The target was the YpoC-like domain-containing protein from Bacillus.

Target sequence: MNLSKPWLEEDKYIPQLLQEWKSLEIEIKTLFANRQNDAVLLPMKQGIDLLIRFVFWSNKLPVVKLEEADIDGLLIKPVNFMERIQFLMLRPNLYPSFRQLTELFSEQEKQYSKYLAIEETKRKK

Starting nanobody, numbered sequentially along the chain: DVQLQESGGGLVQAGGSLRLSCAASGSVSSFEVMGWWRQAPGKEREFVARISDEGITDLADSVKGRFTISIDSAENTLALQMNRLKPEDTAVYYCFAADDRLYWGQGTQVTVSS

Structure prediction before any mutation:
């Protein structure tokens, strides 16, 4: 634990990561509603970092470089993840970028929940 | 550039054993993690096992007690010992390794007949 390798215990740390995302999502919605576009940059970058961690940790891997070849090898990921994450990183303070980030989290949660449901069935044996 | 090559796949009857190996063109000790995923025909890919550079292992519940993952430093290989094989273990098995990059092998077919 104290070696900073949470991906070795991803089933413990992914729920905490998702709680952090829920808090960021509310903050970002509020900032956009108040038209504080400059203020969204930091929490959007934090949300993008959380999404990247969520994707790699779902695959039981540490975060590696975001190269197309490395992303193509991931088994549990959103459709067209590389193109979509690049869109976010280019213009993170746009509302369409926030919508895309929310969609990516939702898609990854579905993939991860499906994996957990499969593991739950195996554990009952 | 690291290349991973699986070997040891094949046809075996249920209840039998196979040992898969994954050779790396670089040192296996340089990776933070190595492991195996598999994909059966018509099914989604699934995690099988991983081993960290500190020797911490994790195995899928479906293979726990039957499969063992290890690193052979002398042979510079990752190994997966598969015992008490079931038809449900039939799949292509993919070796992976990660440092600051992610590497995959081409896969090896394991077929378990009744």
């Amino acid at each position: 634990m104290n070696l900073s390798k949470p991906w070795l215990e991803e089933d413990k740390y992914i729920p905490q990561l998702l709680q952090e995302w829920k808090s960021l999502e509310i903050e970002i919605k509020t900032l956009f509603a108040n038209r504080q576009n400059d203020a969204v940059l930091l929490p959007m970058k934090q949300g993008i970092d959380l999404l990247i961690r969520f994707v790699f940790w779902s695959n039981k891997l540490p975060v590696v470089k975001l190269e197309e070849a490395d992303i193509d090898g991931l088994l549990i990921k959103p459709v067209n993840f590389m193109e979509r994450i690049q869109f976010l990183m280019l213009r993170p303070n746009l509302y369409p970028s926030f919508r895309q980030l929310t969609e990516l989290f939702s898609e990854q949660e579905k993939q991860y929940s499906k994996y957990l449901a499969i593991e739950e069935t195996k554990r009952k044996k | 550039d690291v290349q991973l090559q699986e070997s040891g796949g094949g046809l075996v009857q249920a209840g039998g054993s196979l040992r898969l190996s994954c050779a790396a063109s670089g040192s296996v000790s340089s990776f933070e993690v190595m492991g195996w995923w598999r994909q059966a025909p018509g099914k989604e890919r699934e995690f099988v096992a991983r081993i960290s550079d500190e020797g911490i292992t994790d195995l899928a519940d479906s293979v726990k007690g039957r499969f063992t993952i290890s690193i052979d430093s002398a042979e510079n290989t990752l190994a997966l010992q598969m015992n008490r094989l079931k038809p449900e273990d039939t799949a292509v098995y993919y070796c992976f390794a990660a440092d600051d990059r992610l590497y995959w092998g081409q896969g090896t077919q394991v077929t378990v007949s009744s």

All structures and effects on binding described here came from computation rather than experiment.

The first mutant combined S52G and E54D in the nanobody's CDR2, and predicted affinity fell. In the starting design, which served as the template, S52 lay against target L8 and E54 formed a salt bridge with target K5. The mutant could not be placed reliably on the target, so its contacts were unknown. Glycine removes a side chain and loosens the backbone, while aspartate keeps the charge of glutamate on a shorter arm.

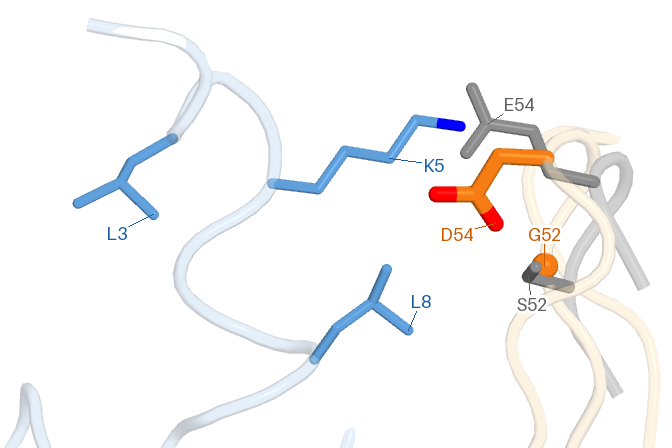
S52G and E54D are shown with old side chains in gray, new ones in orange, and target L3, K5 and L8 in blue. Dashes in these pictures mark polar contacts in a single prediction; only those that persist from model to model count as bonds in the text.

With E54D alone, predicted affinity held about level, and the edit was not kept. The shorter acid still reached target K5, and binder E32 gained contact with target W7. This pointed to the glycine at position 52 as the likelier cause of the preceding loss.

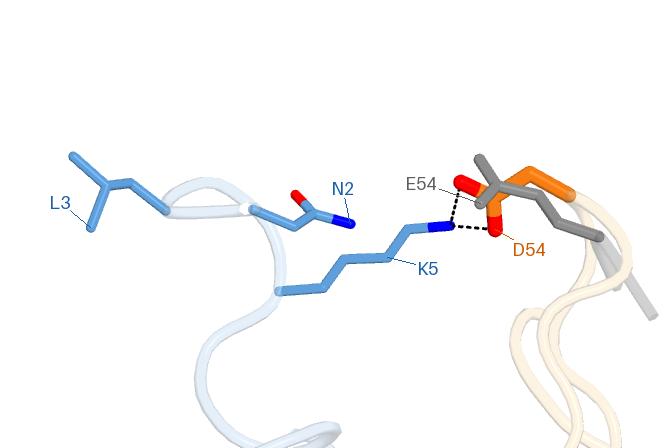
E54D is shown with target N2, L3 and K5.

Pairing R50E with D58E in CDR2 made predicted affinity fall sharply. The template's R50 hydrogen-bonded to the backbone of target W7, L8 and K60 and formed a salt bridge with target E10, while binder D58 paired with target K60. No dependable model of the mutant complex emerged. Glutamate cannot donate hydrogen bonds as arginine does and might repel E10, although the two edits' effects could not be separated.

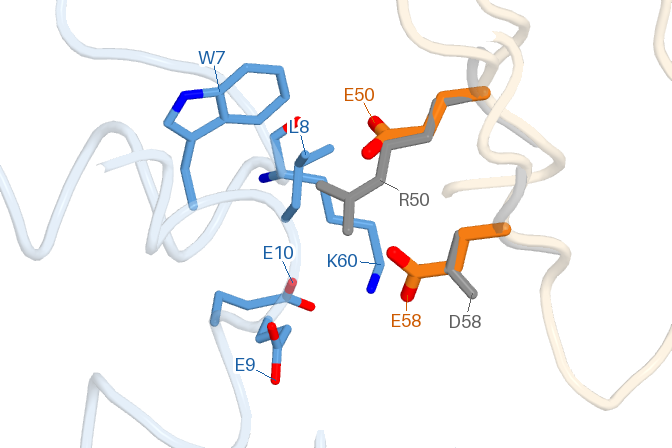
R50E and D58E are overlaid on the template's pose, beside target W7, L8, E10 and K60.

S52F with D53E also brought a steep fall in predicted affinity. Binder S52 had touched target L8, and D53 had paired with target K5; where their replacements sat was uncertain. Since D53E preserved the charge, crowding by the phenyl ring was a plausible, though unproven, explanation.

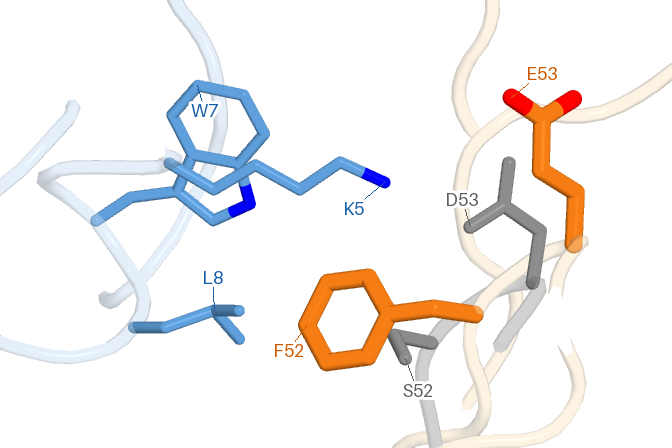
S52F and D53E appear with target K5, W7 and L8.

When R50W was combined with D58E, predicted affinity fell far below that of the template. The binding geometry was unresolved, but a rigid, neutral indole would be unlikely to reproduce arginine's hydrogen bonds to the target backbone or its attraction to target E10. Lengthening binder D58 might also have disturbed its pairing with target K60.

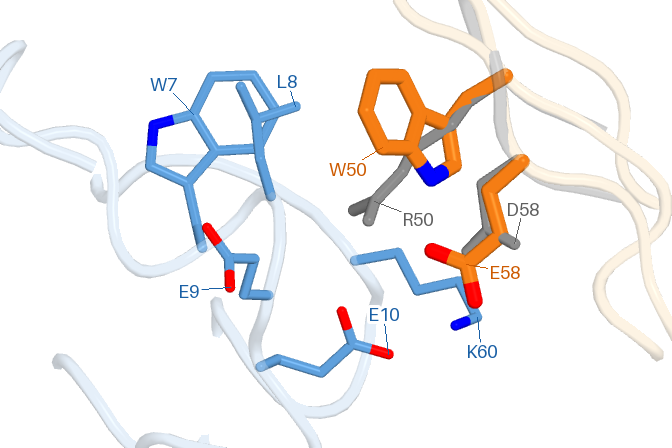
R50W and D58E are laid onto the template's pose, with target W7, L8, E10 and K60.

The next mutant carried E32F in CDR1 and A98I in CDR3, and its predicted affinity fell heavily. Binder E32 had only grazed target W7 and P62, as A98 had target L61 and V64. Larger hydrophobic groups might seem suited to such neighbors, yet no convincing bound arrangement was found. One or both sites may have lacked room for them.

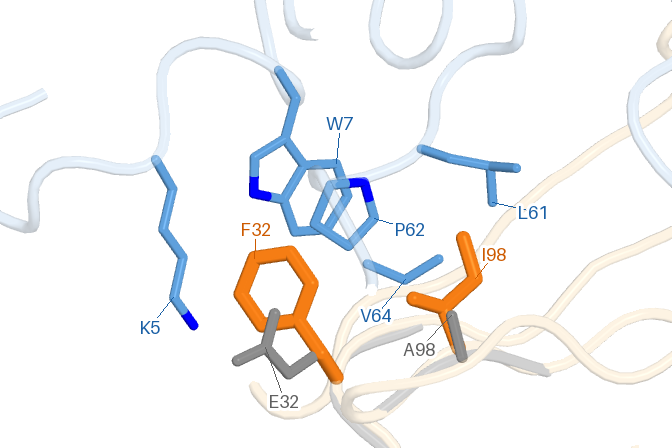
E32F and A98I are superimposed on the template's pose, near target W7, L61, P62 and V64.

R101N in CDR3 left predicted affinity essentially unchanged. The arginine had rested against target K65, E67 and D70, forming a salt bridge with D70. Asparagine instead touched and hydrogen-bonded to target E68, while binder D100 lost its salt bridge with target K65. Either the new contact compensated or those charge pairs contributed little. The template retained arginine.

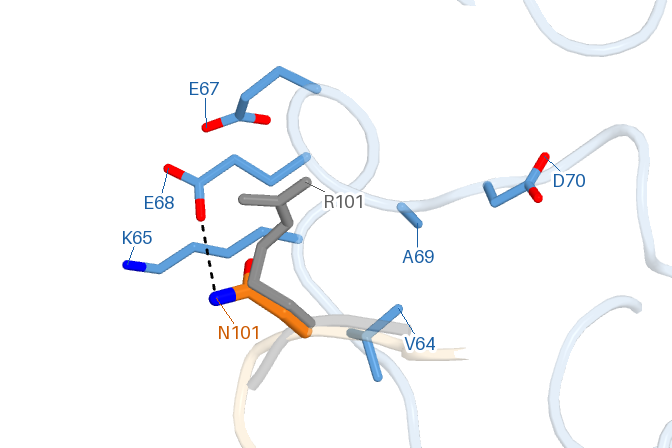
R101N is shown with target K65, E67, E68 and D70.

With S52T in CDR2, predicted affinity rose, and this mutant became the template. Serine had packed against target L8, whereas threonine only brushed W7 and L8, so direct contact did not explain the gain. Elsewhere, binder E32 settled against target W7 and P62, and binder D58 was no longer close to the like charge of target E10. Binder R50 lost its salt bridge with E10, and R101 its packing against target D70. Threonine's small, branched side chain may have steadied the loop in a slightly different position, which flexible glycine and bulky phenylalanine would be less able to do.

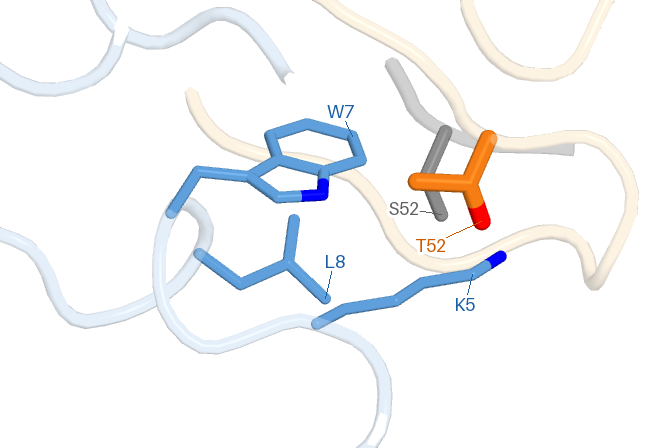
S52T appears beside target K5, W7 and L8.

V33F in CDR1, together with D58E, produced a large fall in predicted affinity. Binder V33 had fitted against target W7 and P62, and D58 had paired with target K60. The mutant had no trustworthy placement. Phenylalanine may have been too large for the valine's site, but D58E, present in every mutant that tested it alongside another edit, could equally have contributed.

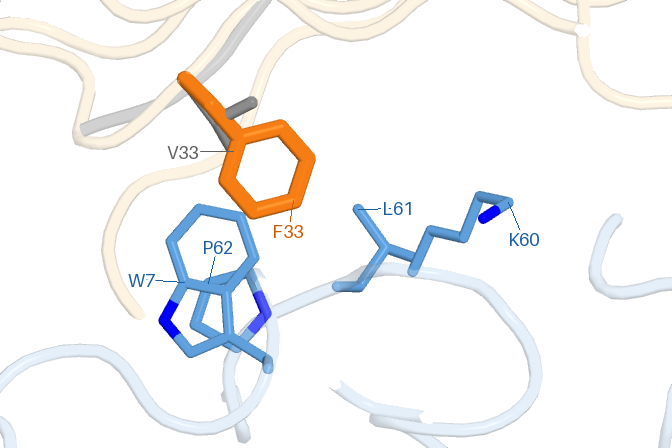
V33F is overlaid on the template's pose, with target W7, K60, L61 and P62.

For D58N with R101G, predicted affinity fell. Each edit removed a charge used in a salt bridge, that of binder D58 with target K60 and that of binder R101 with target D70. The new contacts could not be established. Because R101N had been tolerated earlier, neutralizing D58 or loosening CDR3 with glycine seemed a likelier cause than losing the arginine's charge.

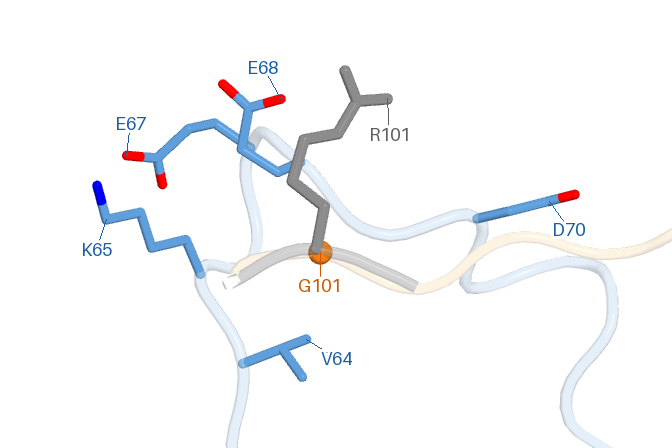
R101G is shown near target K65, E67, E68 and D70.

The single edit R50K sent predicted affinity sharply down. Arginine had both packed against target W7, L8 and K60 and hydrogen-bonded to their backbone; with lysine, the complex was poorly defined. Positive charge alone was evidently insufficient. Arginine's flat guanidinium group can donate hydrogen bonds across a wider span than lysine's amine, and that shape probably mattered here.

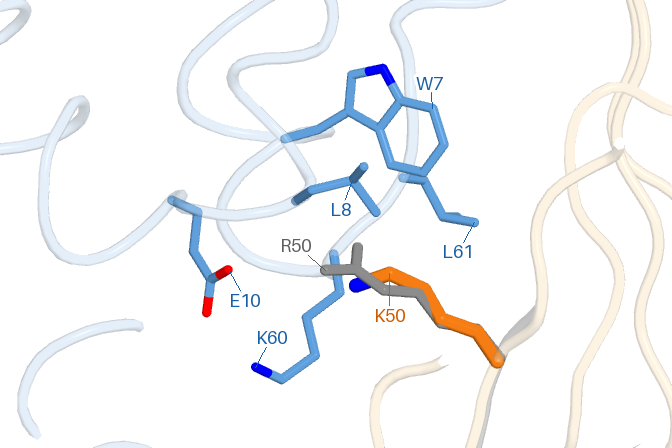
R50K appears with target W7, L8, E10 and K60.

Combining E54I in CDR2 with L102I in CDR3 caused predicted affinity to fall steeply. Binder E54 had paired with target K5, and L102 had nestled against target L61, D70 and L74. No reliable structure showed what replaced these contacts. The first edit removed a charge and the second moved a branch closer to the backbone, and either could have been costly.

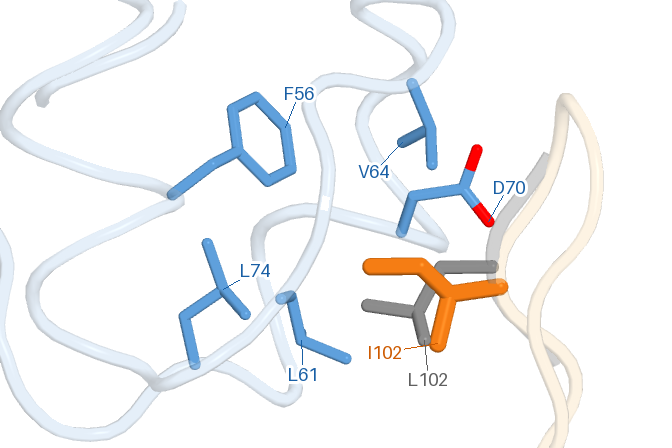
L102I is shown among target F56, L61, V64, D70 and L74.

F96L and D100E were made together in CDR3, and predicted affinity rose. Leucine kept the contact that phenylalanine had made with target L61, and glutamate preserved the backbone-to-backbone hydrogen bond with target K65. In the nanobody framework, W37 exchanged contact with target L75 for contact with L61. The smaller residue at position 96 may have allowed closer packing around L61, but neither edit was tested alone. Both entered the template.

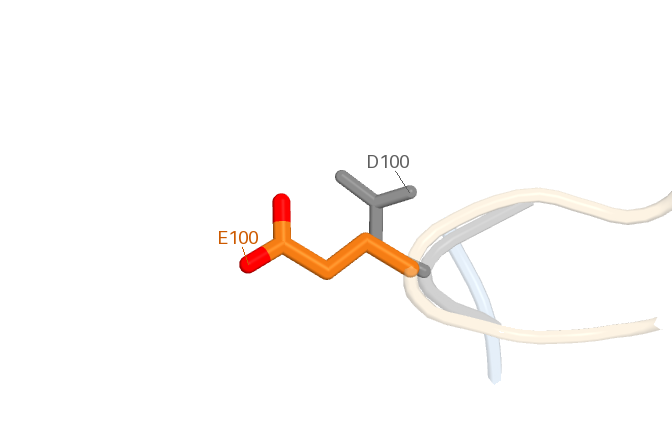
D100E is shown with no target residue near enough to be drawn.

With E100Y and L102N, predicted affinity fell a long way. Binder E100 had bonded through its backbone to target K65, while L102 contacted target L61, V64, D70 and L74. The mutant's position on the target was uncertain. Polar asparagine would be poorly suited to that largely hydrophobic patch, though the tyrosine might have shared responsibility.

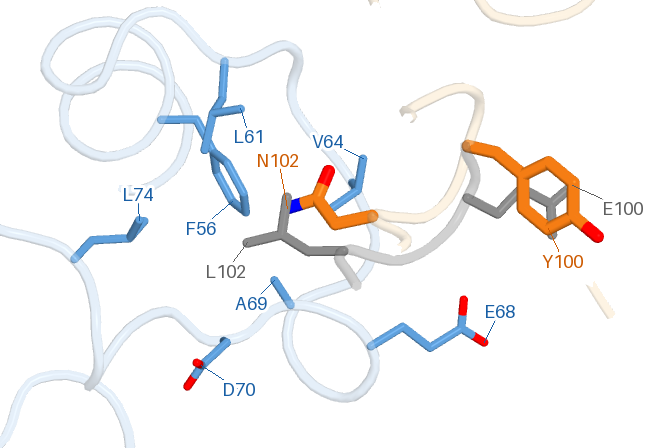
E100Y and L102N appear with target F56, L61, V64, E68, D70 and L74.

At the same positions, E100P and L102F lowered predicted affinity. Proline, which has no backbone amide hydrogen, lost the hydrogen bond to target K65 and made only glancing contacts. Phenylalanine kept target L61, V64 and D70 as neighbors but reached A69 and I71 instead of L74. Among other shifts, binder E32 gained a salt bridge with target K5, binder R50 stopped packing against target K60, and binder D58 approached the like charge of target E10. The larger ring or the stiffer loop may have displaced the nanobody.

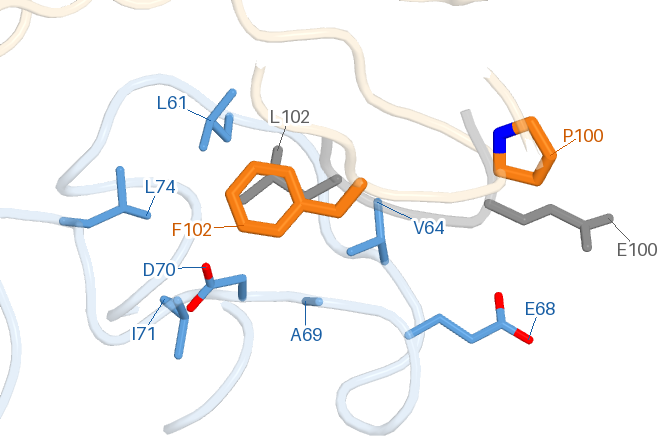
E100P and L102F are shown with target L61, V64, A69, D70, I71 and L74.

R50L on its own led to a fall in predicted affinity. Leucine still touched target K60 but gave up arginine's backbone hydrogen bonds and its packing against W7 and L8. Binder L102 also lost target L74. A new salt bridge from binder E32 to target K5 and a hydrogen bond from binder E54 to target N2 apparently did not compensate. The contacts did not reveal why leucine cost less than lysine had.

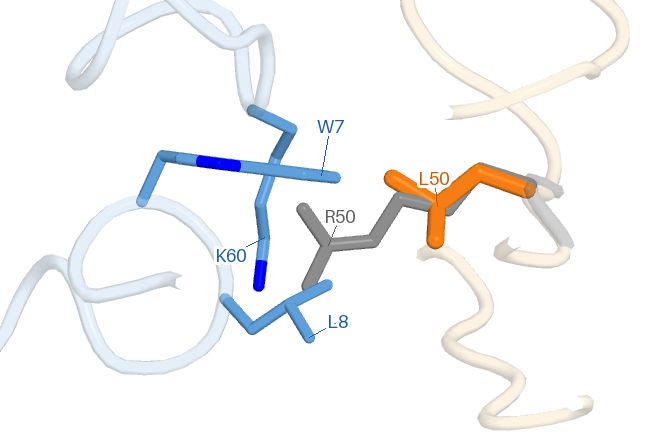
R50L appears beside target W7, L8 and K60.

After the single edit L102Y, predicted affinity fell sharply. Leucine had fitted among target L61, V64, D70 and L74, whereas the tyrosine mutant found no well-defined fit. Its ring may have been too large, and its hydroxyl costly to bury. Together with the isoleucine, asparagine and phenylalanine mutants, this suggested a site sensitive to both shape and polarity.

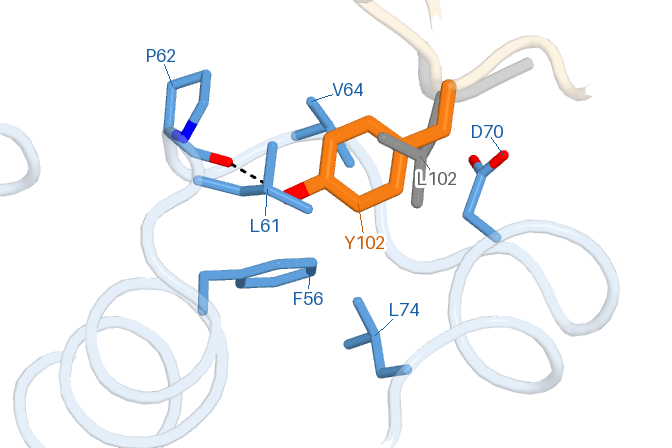
L102Y is shown among target F56, L61, V64, D70 and L74.

E100L was paired with R101F, and predicted affinity fell. Leucine maintained the backbone hydrogen bond to target K65. Phenylalanine lay against target K65 and E68, where arginine had only skimmed V64 and K65, but binder L102 lost contact with target L74. Hydrophobic groups beside this charged stretch of the target may have offered too little to offset that loss.

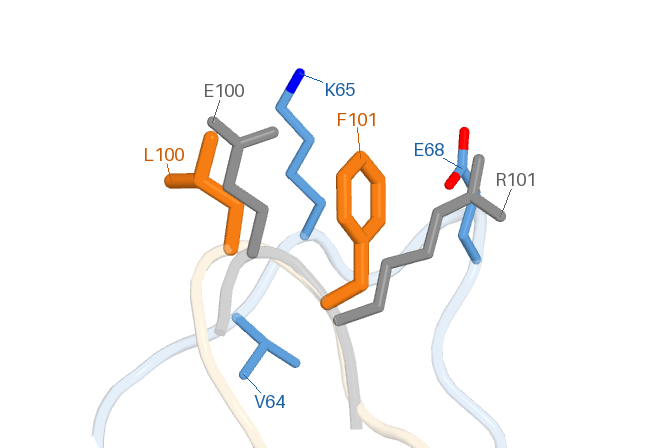
E100L and R101F appear with target V64, K65 and E68.

With V28I in CDR1 and D99R in CDR3, predicted affinity rose, and both edits were kept. Binder residue 28 made no consistent target contact before or after, and residue 99 remained at the fringe of target V64. Binder L102, however, gained contact with target F56. An indirect change in loop shape, or a better charge match to the acidic residues around target D70, might have helped, but the contacts did not single out either edit.

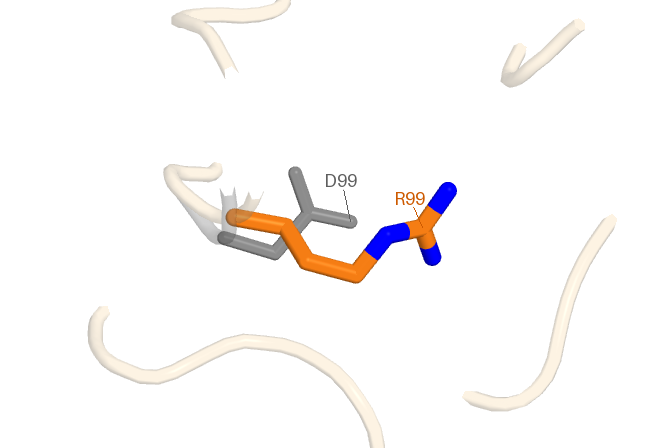
D99R is shown without target residues, as none lay close enough to draw.

This mutant was the best design overall. It carried V28I, S52T, F96L, D99R and D100E, and its predicted affinity was far above that of the starting nanobody, although confidence in its modelled interface was only moderate.

Final nanobody: DVQLQESGGGLVQAGGSLRLSCAASGSISSFEVMGWWRQAPGKEREFVARITDEGITDLADSVKGRFTISIDSAENTLALQMNRLKPEDTAVYYCLAARERLYWGQGTQVTVSS

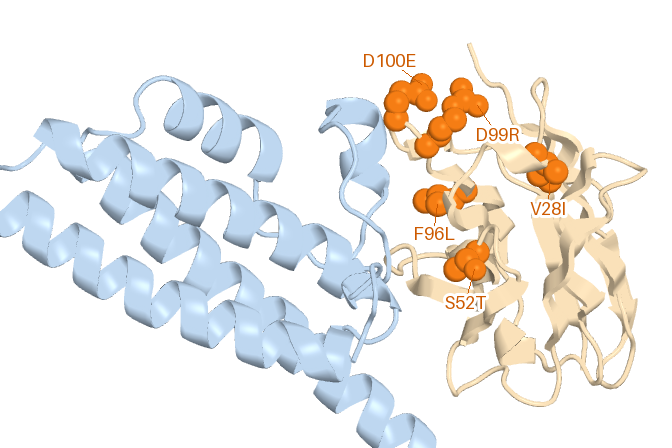
The whole complex is shown with the target in pale blue, the nanobody in pale orange, and side chains that differ from the start as orange spheres.

The predictions favored a binder that kept arginine at position 50, to hydrogen-bond to the backbone of target W7, L8 and K60, and leucine at 102, to fit the patch formed by target F56, L61, V64, D70 and L74. Single edits at either position lowered predicted affinity. Around them, the favored binder had a small, branched threonine at 52, valine at 33 against target W7 and P62, and L96 and W37 against target L61. Acids at binder positions 53, 54 and 58 met target K5 and K60, and the backbone of binder residue 100 bonded to target K65. There was some latitude for aspartate at 54 and asparagine at 101.

The predictions argued most directly against replacing binder R50, even with lysine, or placing tyrosine at 102. Paired edits gave weaker grounds for avoiding other replacements at 102, phenylalanine at 32, 33, 52 or 101, glycine or proline at the loop positions tested, and changes to D58. Modest adjustments around the main contacts generally fared better than added bulk within them.